# Mutating a nanobody against a FAS1-like dehydratase domain

The target is a FAS1-like dehydratase domain-containing protein from Actinomycetes: MSTDNADDHVVVVTGDPVTVTSEVVARFAESVGAPSGQAPATLAAALTAPVQRAVMEHPDLRIDLSRTLHTAQSSVHHRPIVVGDVLTATATVTGVRSARGGRMIGFDTVLRDPSGTAVQTLSSALLTAEVEG

The starting binder is a nanobody, numbered sequentially along its chain: QVQLQESGGGLVQAGGSLRLSCAVSGITFSRATMYWYRQAPGKQRELVAIITGFGSTEYADSAKGRFTISRDNTKNTVYLQMDNLKPEDTAVYYCNANRGLGDYWGQGTQVTVSS

Structure prediction before any mutation:
Amino acid sequence: MSTDNADDHVVVVTGDPVTVTSEVVARFAESVGAPSGQAPATLAAALTAPVQRAVMEHPDLRIDLSRTLHTAQSSVHHRPIVVGDVLTATATVTGVRSARGGRMIGFDTVLRDPSGTAVQTLSSALLTAEVEG
Amino acid sequence: QVQLQESGGGLVQAGGSLRLSCAVSGITFSRATMYWYRQAPGKQRELVAIITGFGSTEYADSAKGRFTISRDNTKNTVYLQMDNLKPEDTAVYYCNANRGLGDYWGQGTQVTVSS
């Protein structure tokens, strides 16, 4: 079937907007042991995780998660998350290529307010086993 | 320094067409995800279209069927072809580049659609 990877690269996933309430911040801070009233840096990861999972589970990518390794992840916090933010995450596949006996899949994730201002950017890479046809 | 420069805006009658361009320097363009946003007077800036480095596209509902985003990696340029323009498309159009951890904006180009 498709082998030139054009269809494998047509993955952009945008999540539903999430409103950051004081209760959300407090509960997340408590669960990770951070001071109350501050949004821990890891809160952004919780907000982006659903779209990142949707990419990894997207049928066009044919990823077997049981045979997949996260090989890299980096992030930048462009501004703090604050109570009252309404944030939307978008994950975009940036590359699929053969590597190390499998496929290397790159995807970038950005967390934005409604005007498009970035709150956090993430760069992620997976190594997944070759799918036997 | 990363530079994004929009061009191609102008005045056009309703039903007409325009093609916007955004020239990009200072990043590896072929791996950047490119966005068009627009901001109408008195409104919040909003997404219009997305194109990945490999050509995957997504469109806002207001743009589907009328606008086409494309890219030419040999010219480090992203385009927005806008057809069947309506007065409500009047806005400043901005390009945005997201590449890895970087997020960059142009200064915008004005599009005005008269009835």
């Amino acid at each position: 079937m498709s082998t030139d990877n054009a269809d494998d690269h047509v993955v952009v996933v945008t999540g539903d907007p999430v409103t950051v309430t004081s209760e959300v911040v407090a509960r997340f801070a408590e669960s990770v042991g951070a001071p109350s009233g501050q949004a821990p840096a890891t809160l952004a990861a919780a907000l982006t995780a659903p779209v990142q999972r949707a990419v990894m589970e997207h049928p066009d990518l044919r990823i077997d998660l049981s045979r997949t390794l996260h090989t890299a992840q980096s992030s930048v916090h462009h501004r703090p998350i604050v109570v009252g933010d309404v944030l939307t995450a978008t994950a975009t596949v940036t590359g699929v290529r053969s590597a190390r006996g499998g496929r290397m899949i790159g995807f970038d994730t950005v967390l934005r307010d409604p005007s498009g201002t970035a709150v956090q950017t993430l760069s992620s890479a997976l190594l997944t086993a070759e799918v036997e046809g | 320094q990363v530079q994004l420069q929009e061009s191609g805006g102008g005045l056009v009658q309703a039903g007409g067409s325009l093609r916007l361009s955004c020239a990009v320097s200072g990043i590896t363009f072929s791996r950047a995800t490119m966005y068009w946003y627009r901001q109408a007077p008195g409104k919040q800036r909003e997404l219009v279209a997305i194109i990945t480095g490999f050509g995957s596209t997504e469109y806002a509902d207001s743009a589907k069927g009328r606008f086409t985003i494309s890219r030419d990696n040999t010219k480090n340029t992203v385009y927005l072809q806008m057809d069947n323009l309506k007065p409500e498309d009047t806005a400043v159009y901005y390009c945005n580049a997201n590449r890895g951890l970087g997020d960059y904006w142009g200064q915008g180009t004005q599009v005005t659609v008269s009835s």

All structures and effects on binding here are computed estimates that no experiment has tested.

1. If the nanobody carried Leu101Asp and Asp103Ser, both in CDR3, would it be expected to outbind the starting design? Probably not; it is predicted to fall far short. Leu101 lies against the target's Ser74 to Val76, Leu122 and Ser123, while Asp103 forms a salt bridge with target Arg112. The mutant has no reliable placement, perhaps because it gives up both a hydrophobic contact and a charge pair.

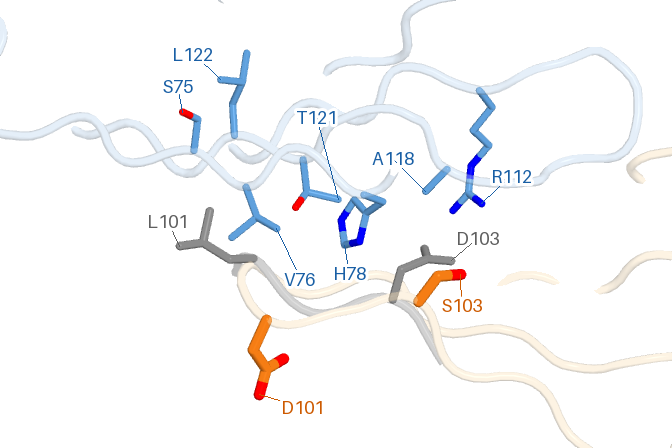
Leu101Asp and Asp103Ser overlaid on the earlier pose near target Val76 and Arg112, with old side chains gray, new ones orange and target residues blue. Only one of the repeated predictions is pictured each time, with dashes for its possible hydrogen bonds; the text follows the consensus of the predictions, so the two can differ.

2. Do Tyr35Arg, Glu58Met and Asn96Ser strengthen, weaken or preserve binding? They weaken it greatly, by this estimate. In the starting design, Tyr35 in CDR1 grazes target Arg112, Asn96 in CDR3 hydrogen-bonds to it, and Glu58 in CDR2 rests on target Val12. The mutant finds no dependable pose. Arginine may repel Arg112, and serine may be too short to reach it.

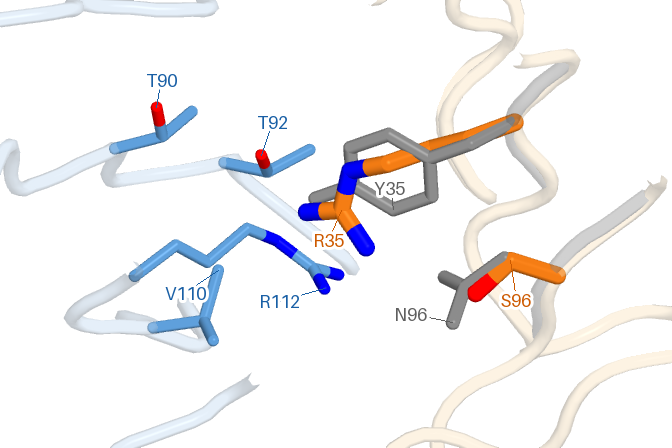
Tyr35Arg and Asn96Ser overlaid on the earlier pose near target Val110 and Arg112.

3. For binding, is the mutant with Ile50Val, Thr52Lys and Asn98Ile an improvement or a regression? A large predicted regression, with no trustworthy complex. Ile50 in CDR2 and Asn98 in CDR3 touch the target only lightly, but Thr52 sits against its Thr92, where a long, charged lysine may not fit.

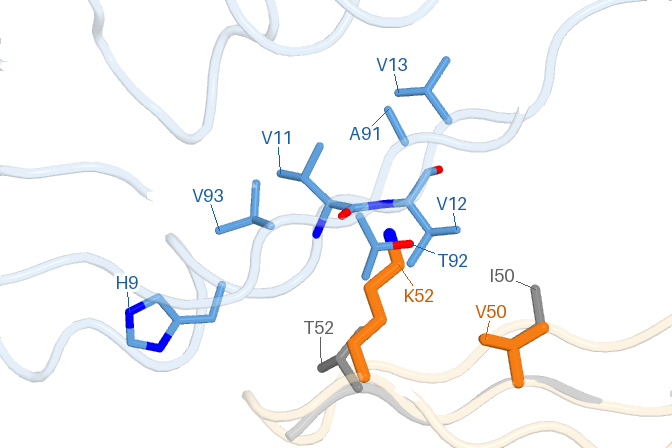
Thr52Lys and Ile50Val overlaid on the earlier pose near target Val12 and Thr92.

4. Do Leu101Thr and Asp103Thr weaken or strengthen binding? They are expected to weaken it sharply. Threonine offers less hydrophobic surface than Leu101 and cannot replace Asp103's salt bridge to target Arg112. The mutant's position is uncertain, and the two changes cannot be separated.

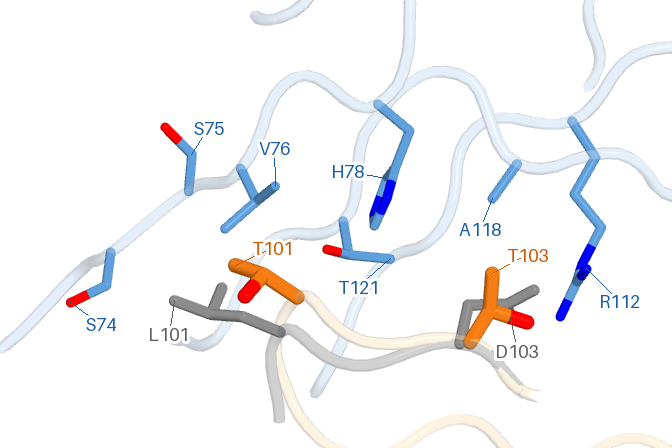
Leu101Thr and Asp103Thr overlaid on the earlier pose near target Val76 and Arg112.

5. Would a mutant with Phe54Leu in CDR2 and Gly100Arg in CDR3 beat the starting design in predicted binding? Most likely yes, and it becomes the best design so far. Phe54 lay against the target's His9, Thr94 and Gly95; the smaller leucine only brushes Val10 and Val93 to Gly95. Arg100 keeps the backbone hydrogen bond to target Asp108 and adds contact with Ser123. The binder's Thr33 and Glu58 gain hydrogen bonds to target Thr92 and Thr14, respectively, so the benefit may come from better seating overall.

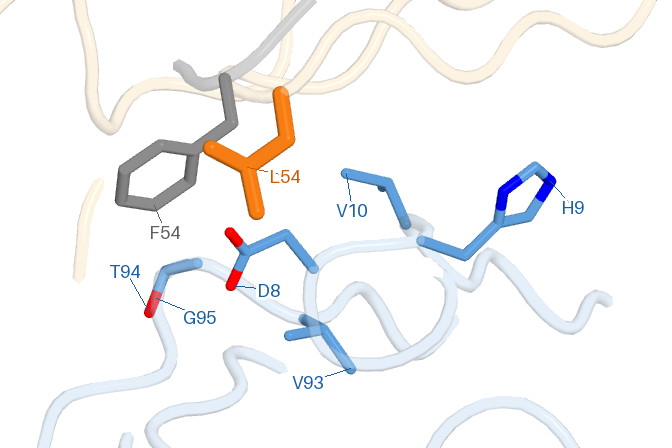
Phe54Leu beside target His9, Val10, Thr94 and Gly95.

6. What is the best estimate of how Thr33His and Arg100Gln affect binding? They are predicted to weaken it greatly, leaving no convincing pose. Thr33 in CDR1 nestles against target Thr92 and hydrogen-bonds to it, an arrangement a histidine ring could disrupt. Glutamine also removes the positive charge near target Asp108.

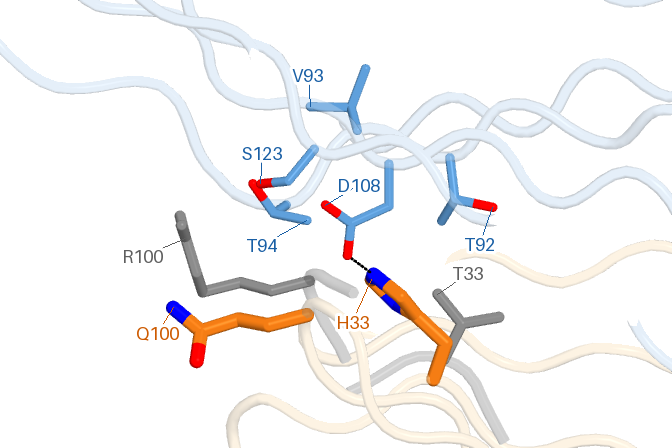
Thr33His and Arg100Gln near target Thr92, Asp108 and Ser123.

7. Do Leu54Ala, Glu58Arg and Arg99Leu together make an improvement or a regression? A regression in modeled binding. Leu54 and CDR3's Arg99 had light contacts, the latter with target Asp108, and neither replacement touches the target consistently. The binder adopts a different pose, in which Arg58 still meets target Val12 but trades the hydrogen bond with Thr14 for one with Val10's backbone.

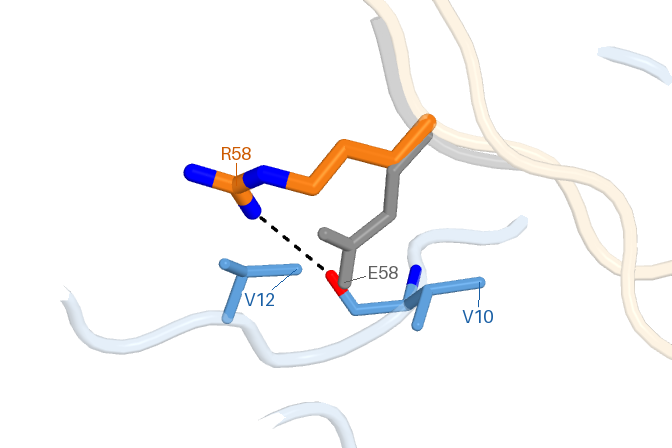
Glu58Arg near target Val10 and Val12, with the old binder laid onto the new pose.

8. Is binding weaker or stronger with Tyr35Ser, Arg99Lys and Arg100Tyr? Much weaker, the prediction says, and the mutant cannot be placed reliably. Tyr35 leans on target Arg112 in the best design so far, and serine is probably too small to do so. Near target Asp108, lysine keeps the charge at 99, but tyrosine removes it at 100.

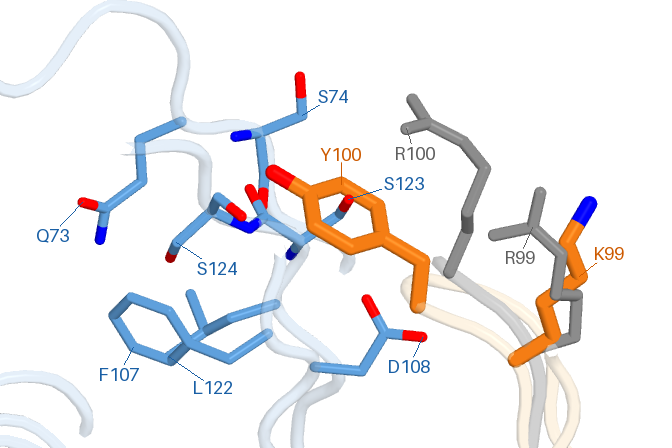
Arg100Tyr and Arg99Lys overlaid on the earlier pose near target Asp108 and Ser123.

9. If built, would a mutant with Arg31His and Asn98Ser beat the best design so far? Probably not; its predicted binding is far poorer, with no settled pose. Arg31 in CDR1 merely grazes target Thr94, and Asn98 skims target Asp108, Val110, Arg112 and Thr121. Such light contacts do not explain so large a loss.

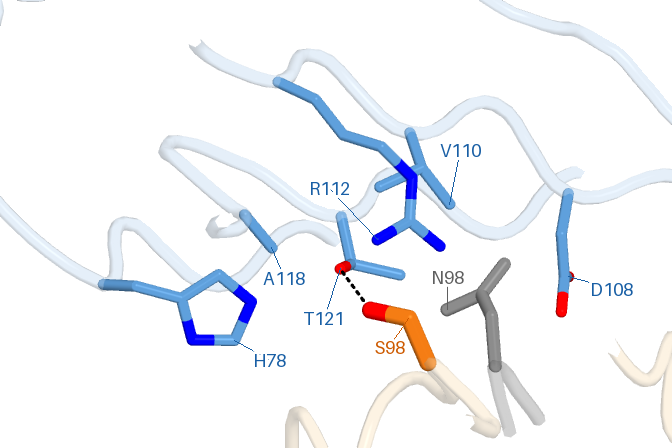
Asn98Ser near target Asp108, Val110, Arg112 and Thr121.

10. Would Glu58Trp and Asp103Glu strengthen, weaken or preserve binding? They weaken it severely, by this estimate, and no credible complex emerges. Tryptophan puts a large ring where Glu58 hydrogen-bonds to target Thr14. Glutamate keeps the charge at 103, but its extra length may misalign the salt bridge with target Arg112.

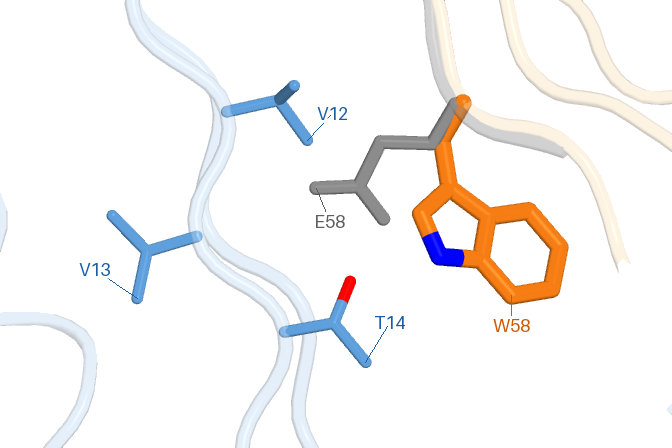
Glu58Trp overlaid on the earlier pose near target Val12 and Thr14.

11. Is the mutant with Leu54Phe, Arg100Gly and Leu101Pro a step forward or back? A long step back in predicted binding, with the pose left in doubt. The first two mutations restore the starting sequence, which does dock, so suspicion falls on proline. It constrains the loop and lacks a backbone NH, which could cost Leu101's backbone hydrogen bond to target Thr121.

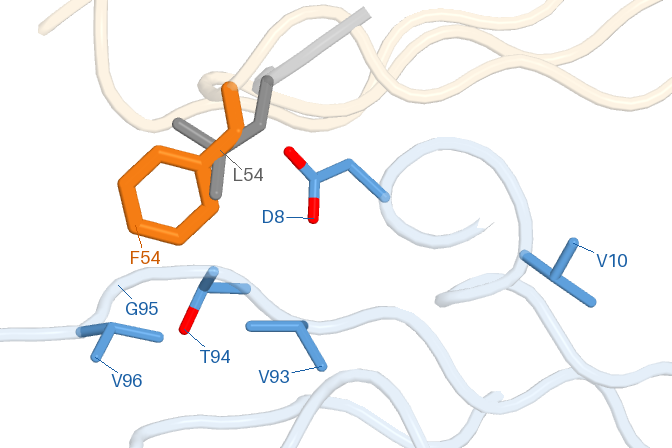
Leu54Phe near target Val10 and Val93 to Val96.

12. Do Tyr35Leu, Leu101Phe and Asp103Glu weaken or strengthen binding? They are computed to weaken it greatly, and the mutant has no dependable placement. Tyr35 and Asp103 both engage target Arg112, so two of its partners change at once. Phenylalanine also adds bulk where Leu101 fits against target Ser74 to Val76.

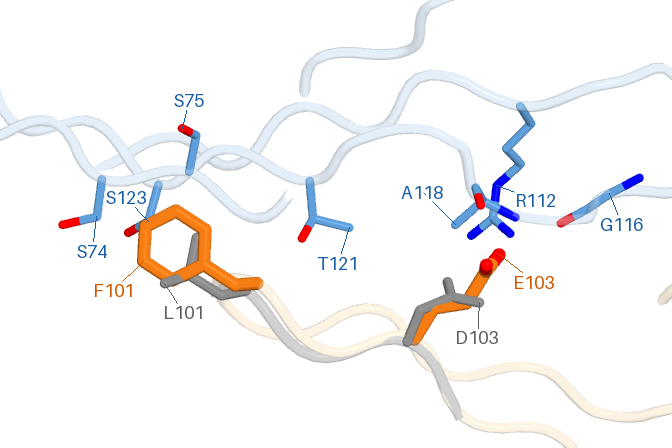
Leu101Phe and Asp103Glu overlaid on the earlier pose near target Ser74, Arg112 and Thr121.

13. Would a nanobody with Arg31Tyr and Tyr35Trp be expected to outbind the best design so far? Probably not; the model puts it far behind. Tyr31 brushes target Thr94 as arginine did, and Trp35 extends its contact from target Arg112 to Thr90 and Val110. However, the binder shifts and its Thr33 no longer rests against target Thr92. The larger ring may gain its contacts by displacing others.

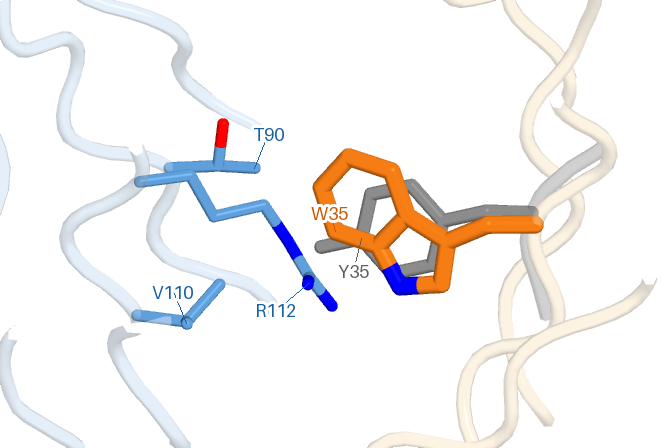
Tyr35Trp beside target Thr90, Val110 and Arg112.

14. What is the best estimate for binding with Thr52Ser and Ser56Gly in CDR2, plus Leu101Glu? Stronger, by this estimate, making this the best design so far. Ser52 stays against target Thr92 but leaves Val12, and Gly56 loosens the contact with target Val10. Glu101 gives up leucine's packing and backbone hydrogen bond, only grazing target Val76. In exchange, the binder's Leu54 settles onto target Gly95, Asn98 hydrogen-bonds to target Thr121, and Arg99 forms a salt bridge with target Asp108. The loops may be freer to settle, though no single mutation can take the credit.

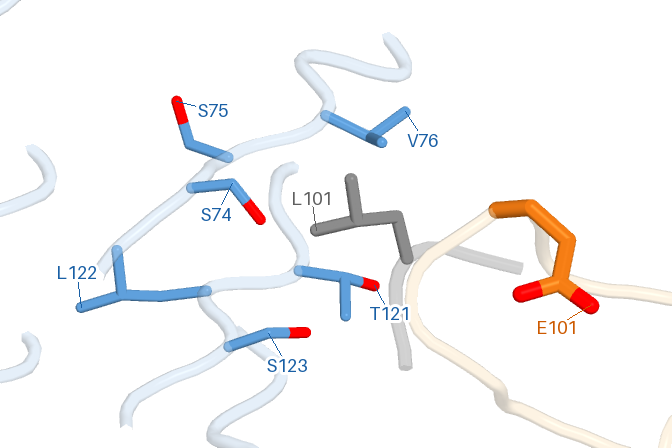
Leu101Glu near target Ser74 to Val76 and Thr121 to Ser123.

15. Does adding Gly56Arg and Glu58Lys bring an improvement or a regression? A large regression in expected binding, without a reliable pose. Two long, positive side chains arrive beside the target's hydrophobic Val10 and Val12, and the carboxylate that hydrogen-bonds to target Thr14 is gone.

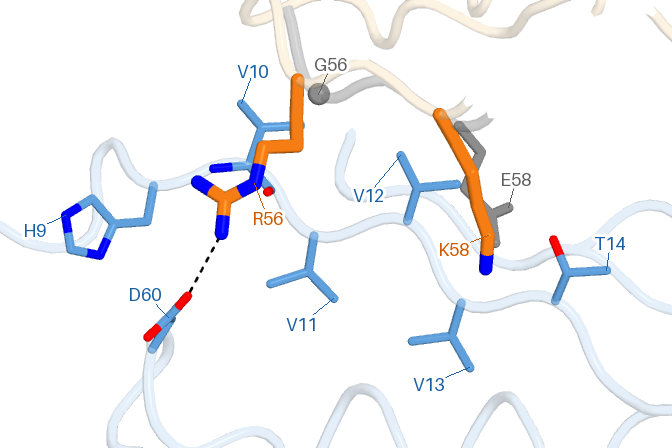
Glu58Lys and Gly56Arg near target Val10, Val12 and Thr14.

16. Is binding weakened or strengthened by Ile50His and Gly56Trp? Greatly weakened, according to a model that cannot place the mutant with any certainty. Ile50 skims target Val12, Thr14 and Thr90, and Gly56 skims Val10 and Val12. Light contact need not mean spare room, and two rings may crowd this surface.

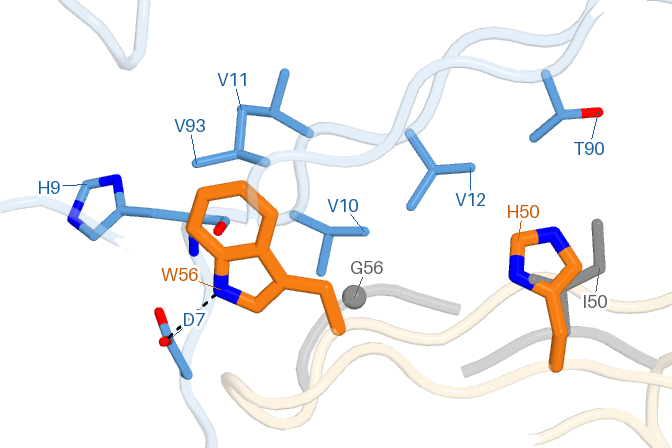
Gly56Trp and Ile50His near target Val10, Val12 and Thr90.

17. Would a mutant with Leu54Phe, Glu58Lys and Arg100Gly surpass the best design so far? Probably not; it is predicted to bind less well. Phe54 keeps target Thr94 and Gly95 and reaches His9, but gives up leucine's contacts with Asp7, Val10 and Val93. Lys58 stays on target Val12 without the hydrogen bond to Thr14. Gly100 makes a backbone hydrogen bond to target Asp108, which Arg100 by now only brushes, but this apparently does not compensate.

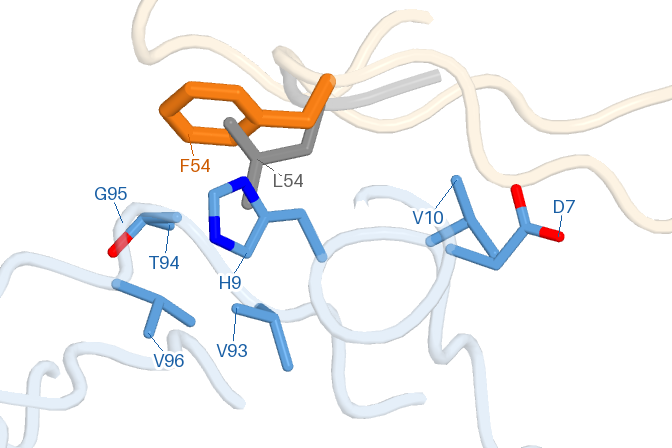
Leu54Phe among target Asp7, His9, Val10 and Val93 to Gly95.

18. Do Leu54Trp and Gly102Tyr strengthen, weaken or preserve binding? They weaken it greatly, by this estimate. Trp54 reaches target Val96 but loses Asp7 and Thr94, and Tyr102 in CDR3 fails to keep even glycine's light touch on target His78. The binder's Ser52 gains a hydrogen bond to the backbone of target Val93, while Asn98 comes away from target Val110. The added bulk may unsettle both loops.

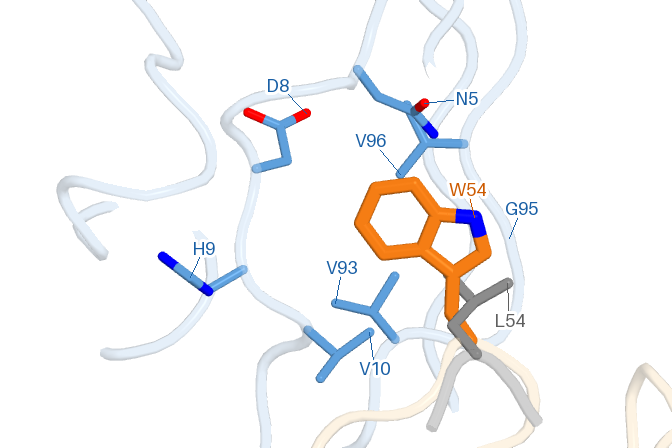
Leu54Trp near target Val10, Val93, Gly95 and Val96.

The best design overall is mutant 14, which carries Thr52Ser, Phe54Leu, Ser56Gly, Gly100Arg and Leu101Glu. It is predicted to bind far better than the starting design, through a confidently modeled interface: QVQLQESGGGLVQAGGSLRLSCAVSGITFSRATMYWYRQAPGKQRELVAIISGLGGTEYADSAKGRFTISRDNTKNTVYLQMDNLKPEDTAVYYCNANRREGDYWGQGTQVTVSS

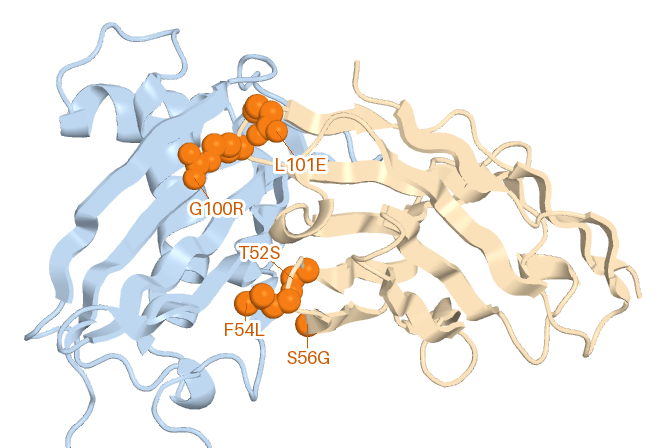
The final complex, with the target pale blue, the binder pale orange and the side chains that differ from the start as orange spheres.

What does this target want from a binder? Because the mutations came in groups, preferences at single positions are inferences. Around target Arg112, the predictions favor keeping Asp103 for a salt bridge, Asn96 for a hydrogen bond and Tyr35 for packing. Nearby, they favor a positive Arg99 opposite target Asp108 and a polar Asn98 against target Val110 and Thr121. The binder's framework residues Tyr37, Gln44, Arg45 and Trp105, never varied, hold the target loop at Ser115 and Gly116.

Elsewhere, the predictions favor small hydroxyl side chains, Thr33 and Ser52, against target Thr92, leucine at 54 along target Val93 to Gly95, and Glu58 hydrogen-bonded to target Thr14. Position 101 need not be hydrophobic, since glutamate serves in the best design. The predictions argue against replacing Asp103, even with glutamate, and against proline at 101, positive charge at 58, and bulkier side chains at 33, 35, 52, 54 and 56.